Interviewer: What chemical problem does this site pose for an antibody?

Designer: The target, a DUF2093 domain-containing protein from Hyphomicrobiaceae, presents charged and polar loops beside aliphatic and aromatic side chains. A binder has to cover the oily surfaces while satisfying the polar groups it takes away from water.

Interviewer: The target sequence is: MSTADTLLGLKTEARVKYLDSDFQVMAPGDFVRCAVTAKPIAISDLKYWSVDLQEPYLNAEVSARRYKELQEQK

The starting antibody Fv is: VH: QVQLVQSGAEVKKPGASVKVSCKASGYNFTERAIHWVRQAPGQGLEWIGKIQIQIDVQHFNQKFEDRATLTVDRSTSTVYMELSSLRSEDTAVYYCAKRDKGGFAYWGQGTTVTVSS VL: DIQMTQSPSSLSASVGDRVTITCRTSGNIINKLAWYQQKPGKAPKLLIYNANKLQDAVPSRFSGSGSGTDYTLTISSLQPEDFATYYCQHTFSLPPTFGGGTKVEIK

How should I read the results?

Designer: Every structure and binding effect here is predicted, not measured. Residues marked heavy or light belong to the antibody, and the rest to the target. Numbering runs sequentially along each chain, without an antibody scheme. Each mutant is compared with the template, the best design so far.

Interviewer: Heavy Ala33, in CDR-H1, grazes Asp22. Will the target be bound less tightly after heavy p.Ala33Lys?

Designer: Yes, far less tightly, by prediction. The mutant cannot be placed reliably, so its contacts are unknown. Lysine near aspartate looks attractive, but there may be no room for so long a side chain.

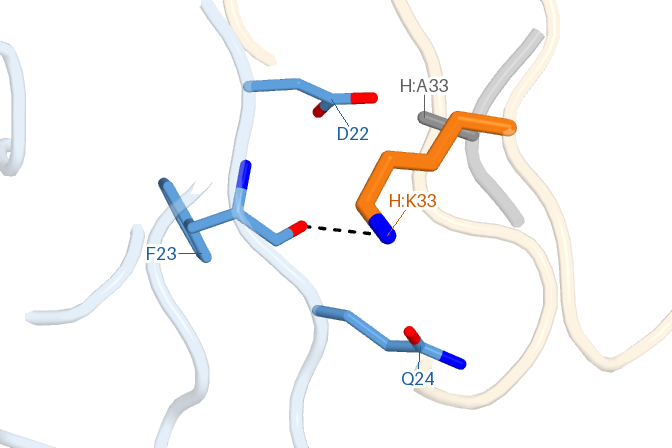
Heavy p.Ala33Lys near Asp22, Phe23 and Gln24, with the old side chain gray, the new one orange and target residues blue. Throughout, dashed lines are the polar contacts of just the one model drawn; the text counts only contacts that most of the models share.

Interviewer: Heavy Val57, in CDR-H2, rests against the helical residues Ile43 and Ser44. Does the antibody bind better with heavy p.Val57Trp?

Designer: No, predicted binding is much worse, and no dependable arrangement emerges. The indole ring probably overfills a space that suits valine.

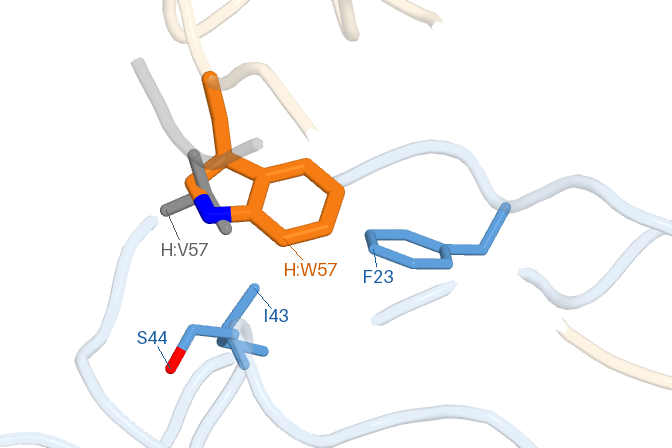
Heavy p.Val57Trp beside target Phe23, Ile43 and Ser44.

Interviewer: Light Asn28, in CDR-L1, lies against Tyr67 on a target helix. Does light p.Asn28His leave affinity intact?

Designer: Predicted affinity actually increases, and this mutant becomes the template. Histidine meets the same tyrosine, and its flat ring may offer a better packing surface than the amide does.

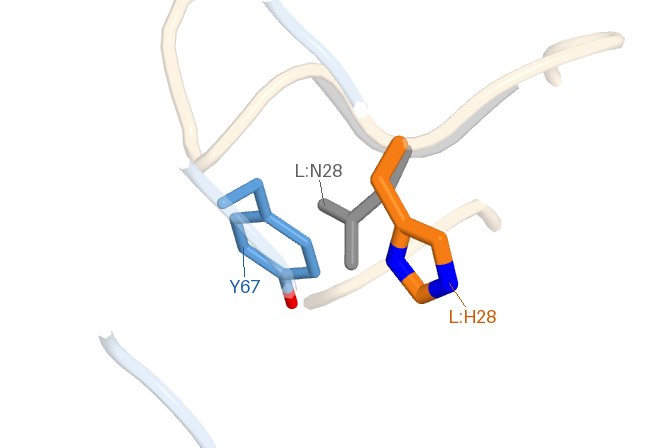
Light p.Asn28His beside target Tyr67.

Interviewer: Light Leu94, in CDR-L3, touches Lys47 and Trp49, and shares a backbone hydrogen bond with Lys47. If the antibody carried light p.Leu94Asp, would binding get stronger?

Designer: No, it is expected to weaken sharply. There is no trustworthy complex to inspect, but aspartate likely gives up hydrophobic contact with the tryptophan and the lysine's hydrocarbon stem, while bringing a charge that is costly to bury.

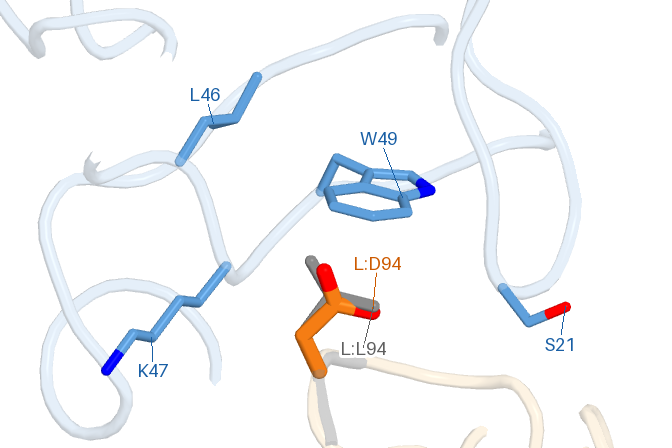
Light p.Leu94Asp with target Ser21, Leu46, Lys47 and Trp49.

Interviewer: Will the target be bound less tightly after light p.Leu94Phe, which replaces that same leucine against Lys47 and Trp49?

Designer: Yes, less tightly in the prediction, with the binding geometry uncertain. Hydrophobicity alone seems insufficient, since a rigid ring may not fit where branched leucine does.

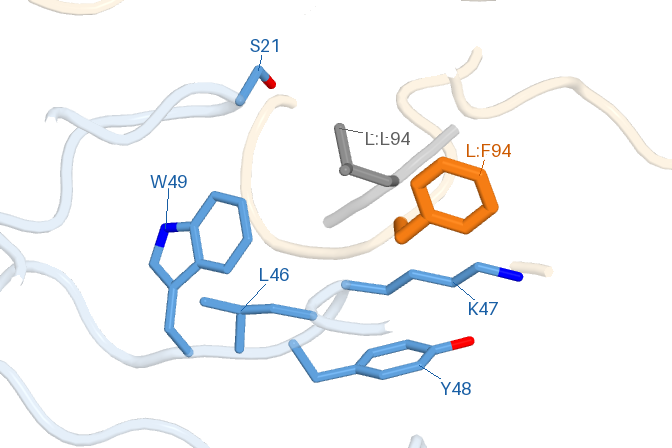
Light p.Leu94Phe among target Ser21, Lys47, Tyr48 and Trp49.

Interviewer: Heavy Ile55, in CDR-H2, contacts Val25 and Ile43. Does the antibody bind better with heavy p.Ile55Val?

Designer: No, computed binding is about the same, so the template keeps isoleucine. Valine holds on to Val25 but no longer reaches Ile43. That loss may matter little because heavy Val57 also covers Ile43.

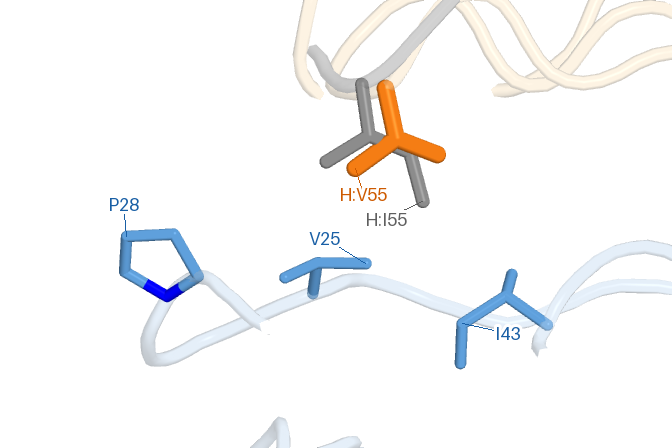
Heavy p.Ile55Val with target Val25, Pro28 and Ile43.

Interviewer: Heavy Gly102, in CDR-H3, only brushes Asp20. Does heavy p.Gly102Ala leave affinity intact?

Designer: Yes, predicted affinity is intact. Alanine settles against Asp20, heavy Arg99 gains a salt bridge to Asp22, and light Leu94 reaches Ser21. A methyl group apparently fits, but the added contacts bring no clear benefit, and glycine stays.

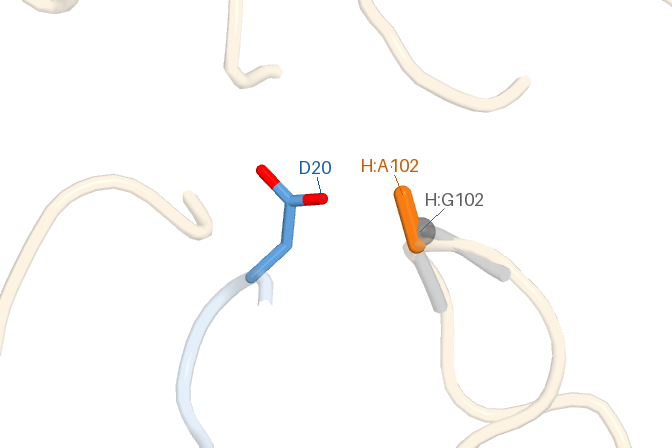
Heavy p.Gly102Ala beside target Asp20.

Interviewer: Light Ser93, in CDR-L3, sits against Tyr48 in a target loop. With light p.Ser93Thr, would binding get stronger?

Designer: No, modelled binding weakens greatly. Without a reliable structure, the cause is a guess. Branching next to the backbone might crowd Tyr48 or disturb the neighbouring hydrogen bond from light Leu94.

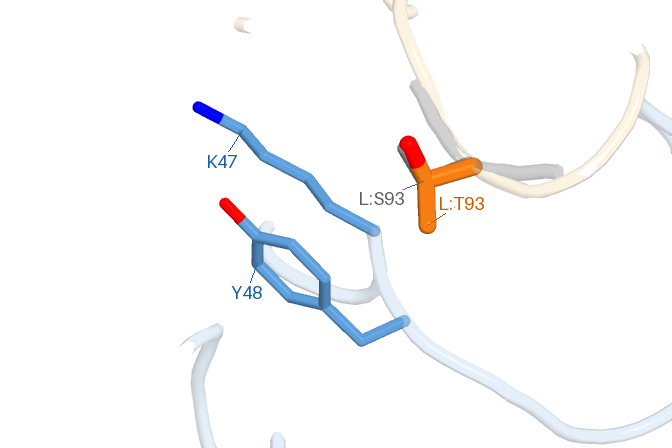
Light p.Ser93Thr near target Lys47 and Tyr48.

Interviewer: Light Pro96, also in CDR-L3, touches Ser21. Will the target be held less tightly after light p.Pro96Phe?

Designer: Yes, much less tightly, according to a prediction that leaves the contacts unresolved. Proline restrains the backbone and takes little space, so phenylalanine could both loosen the loop and collide with the target.

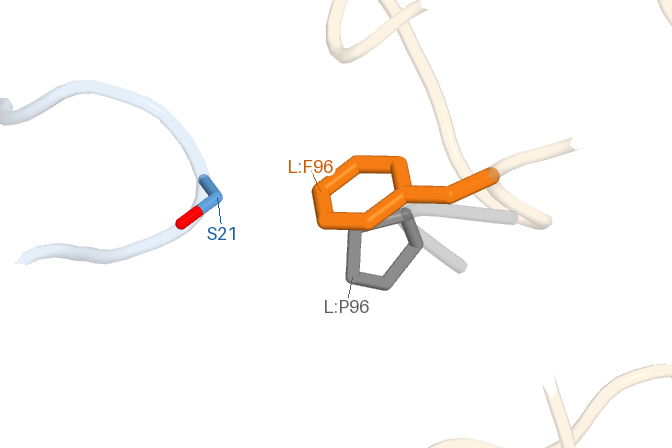
Light p.Pro96Phe beside target Ser21.

Interviewer: Light Thr91, in the same loop, contacts Asp20 and Ser21, with a backbone-to-backbone hydrogen bond to the serine. Does the antibody bind better with light p.Thr91Arg?

Designer: No, it is predicted to bind far worse, and no convincing complex results. Arginine complements Asp20 in charge, but its length and bulky tip may be hard to accommodate so close to the target backbone.

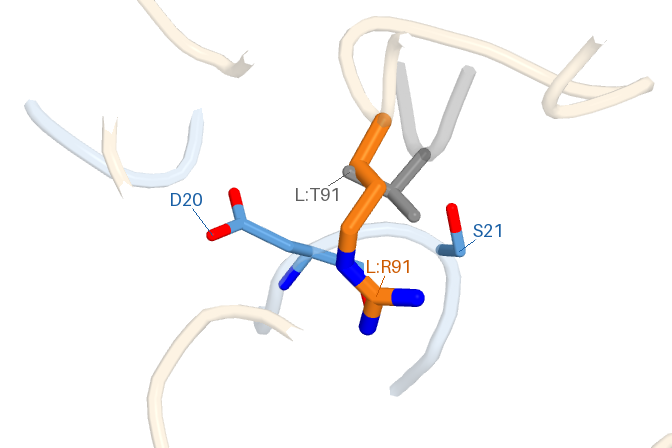
Light p.Thr91Arg with target Asp20 and Ser21.

Interviewer: The template still has light Leu94 against Lys47 and Trp49. Does light p.Leu94Tyr leave affinity intact?

Designer: No, computed affinity drops steeply, and the antibody's placement is doubtful. Alongside aspartate and phenylalanine, this suggests that the position needs both leucine's shape and its nonpolar character. Tyrosine's hydroxyl may add a burial cost to an awkward ring.

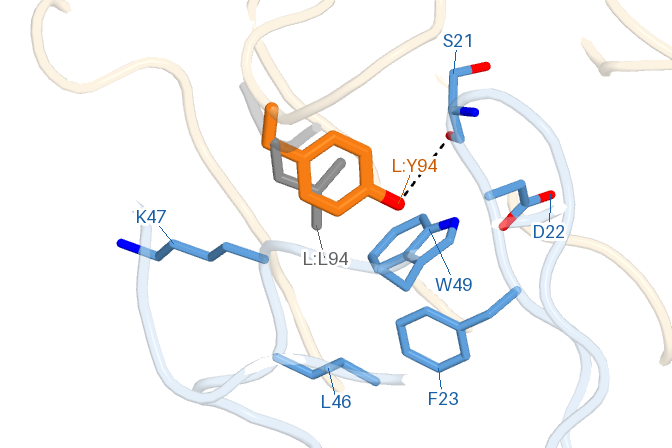
Light p.Leu94Tyr among target Ser21, Phe23, Lys47 and Trp49.

Interviewer: Heavy Gln52, in CDR-H2, leans on the strand residue Phe23 and hydrogen-bonds to its backbone. If the antibody carried heavy p.Gln52Thr, would binding get stronger?

Designer: Yes, it is expected to strengthen, and the change joins the template. Threonine keeps the Phe23 packing without the hydrogen bond. Heavy His59 gains a bond to the Ser44 backbone, while light Lys32 loses its packing against Asp20. The shorter side chain may let CDR-H2 seat more comfortably.

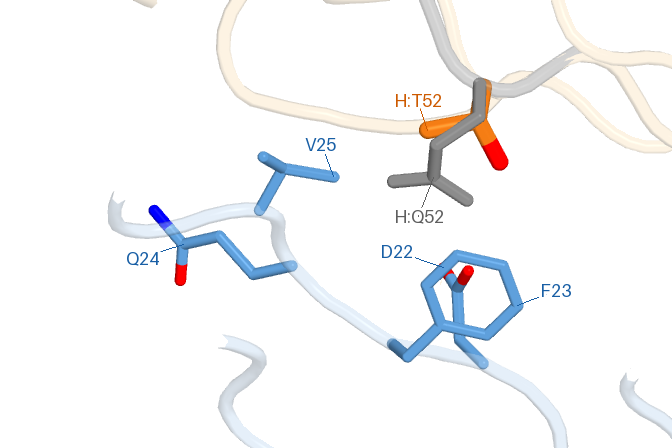
Heavy p.Gln52Thr with target Asp22, Phe23, Gln24 and Val25.

Interviewer: Heavy Arg99, in CDR-H3, lies against Leu19 in this template. Will the target be bound less tightly after heavy p.Arg99Gly?

Designer: No, more tightly by prediction, so this change is carried forward. Glycine makes no lasting target contact, but heavy Arg32 now packs against Leu19 and Asp22, and the backbone of heavy Glu31 hydrogen-bonds to Gln24. Light Thr91 loses its packing against Ser21. Removing the arginine plausibly clears room for CDR-H1.

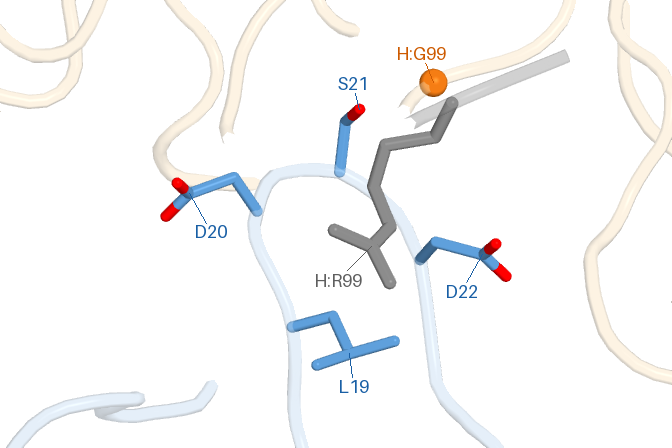
Heavy p.Arg99Gly near target Leu19, Asp20, Ser21 and Asp22.

Interviewer: Heavy Gly102 still just skims Asp20. Does the antibody bind better with heavy p.Gly102Arg?

Designer: No, modelled binding is far worse. The arginine hardly engages Asp20. Heavy Arg32 loses its packing and salt bridge with Asp22, heavy Glu31 loses its bond to Gln24, and heavy Lys101 approaches the likewise positive Lys17. New hydrogen bonds, from heavy Arg32 to Gln24 and heavy His35 to Asp22, apparently cannot compensate. Since alanine is tolerated in an earlier template, bulk or charge is the likely trouble.

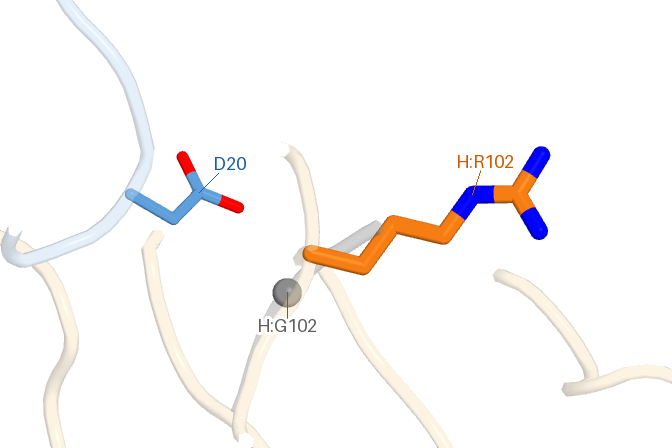
Heavy p.Gly102Arg beside target Asp20.

Interviewer: Heavy His59, in CDR-H2, touches Phe23 and Ser44 and hydrogen-bonds to the backbones of Ile43, Ser44 and Leu46. Does heavy p.His59Ile leave affinity intact?

Designer: No, predicted affinity drops. Isoleucine packs against Phe23, Ser44 and Lys47, but its side chain cannot form hydrogen bonds, which probably explains the loss. Elsewhere, heavy Arg32 stops packing against Asp22, and light Thr91 replaces heavy His35 against Ser21.

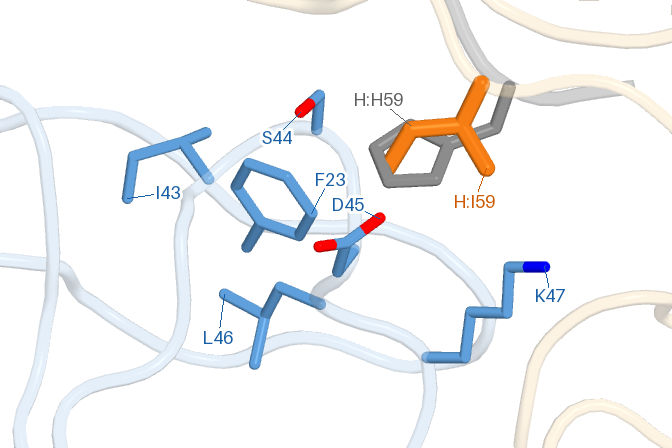
Heavy p.His59Ile among target Phe23, Ile43, Ser44, Leu46 and Lys47.

Interviewer: Light Thr91 now rests on Asp20 and retains its backbone bond to Ser21. With light p.Thr91Glu, would binding get stronger?

Designer: No, it is expected to stay about the same, and threonine remains. Glutamate keeps the backbone bond, packs against both residues and adds a hydrogen bond to Ser21. Light His28 also bonds to Tyr67, and light Lys32 reaches Val51. These gains may offset repulsion from Asp20. Given the arginine result, charge matching alone is a poor guide here.

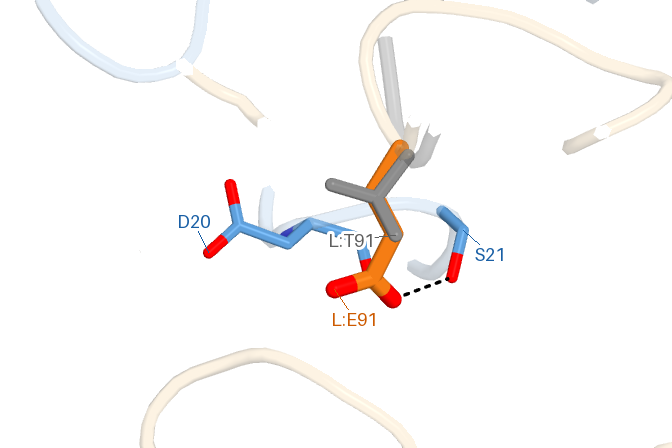
Light p.Thr91Glu with target Asp20 and Ser21.

Interviewer: Heavy Thr52 sits against Phe23. Will the target be bound less tightly after heavy p.Thr52Ile?

Designer: Yes, far less tightly in the prediction. Isoleucine still touches Phe23, but heavy Arg32 loses packing against Asp22. At Ser21, heavy His35 and light Leu94 lose their packing, while light Thr91 gains some and heavy Lys50 bonds to the backbone. These shifts do not clearly explain so large a drop. Perhaps the position needs a side chain that is both small and polar.

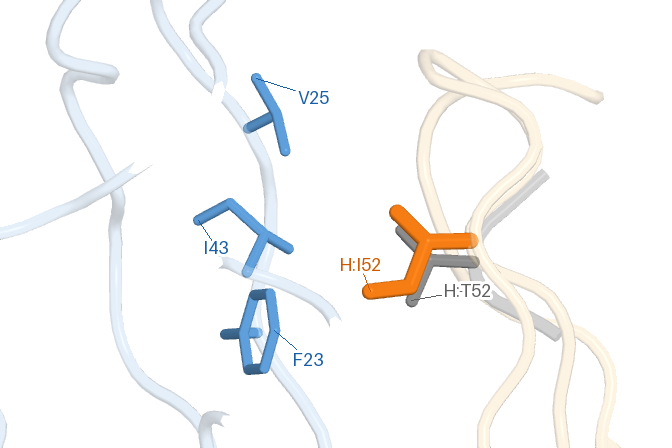
Heavy p.Thr52Ile near target Phe23, Val25 and Ile43.

Interviewer: Which design comes out best overall?

Designer: The one carrying light p.Asn28His + heavy p.Gln52Thr + heavy p.Arg99Gly. It is predicted to bind far better than the starting antibody, and its interface is modelled with confidence.

Its sequence is: VH: QVQLVQSGAEVKKPGASVKVSCKASGYNFTERAIHWVRQAPGQGLEWIGKITIQIDVQHFNQKFEDRATLTVDRSTSTVYMELSSLRSEDTAVYYCAKGDKGGFAYWGQGTTVTVSS VL: DIQMTQSPSSLSASVGDRVTITCRTSGHIINKLAWYQQKPGKAPKLLIYNANKLQDAVPSRFSGSGSGTDYTLTISSLQPEDFATYYCQHTFSLPPTFGGGTKVEIK

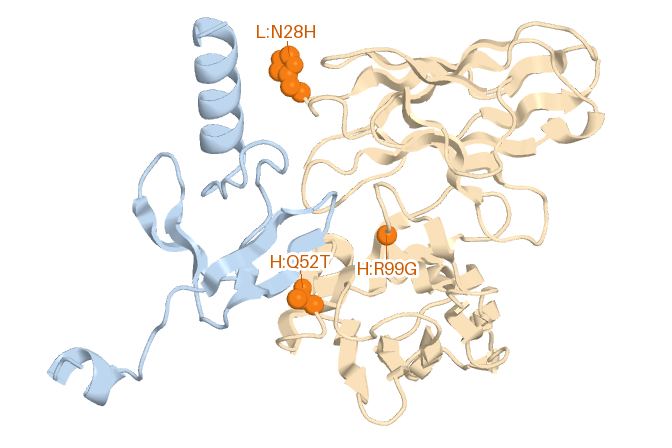
The whole final complex, with the target pale blue, the antibody pale orange and the side chains that differ from the start as orange spheres.

Interviewer: So what does this target want from a binder?

Designer: Around the acidic loop, the predictions favor well-placed positive charges, with heavy Arg32 and heavy Lys50 at Asp22 and light Lys32 at Asp20. They also favor leaving space nearby, with alanine at heavy 33, glycine at heavy 99, and glycine or alanine at heavy 102.

Across Phe23, Val25 and Ile43, they favor small, polar threonine at heavy 52, modest aliphatic side chains at heavy 55 and 57, and histidine at heavy 59 to bond with the target backbone. On the light chain, they favor histidine at 28 against Tyr67 and a closely fitted CDR-L3, with threonine or glutamate at 91, serine at 93, leucine at 94 and proline at 96.

They argue against long basic side chains at heavy 33, heavy 102 or light 91, however inviting the aspartates look. They also disfavor aromatic bulk at heavy 57, light 94 or light 96, aspartate at light 94, threonine at light 93, and isoleucine in place of the polar residues at heavy 52 and 59.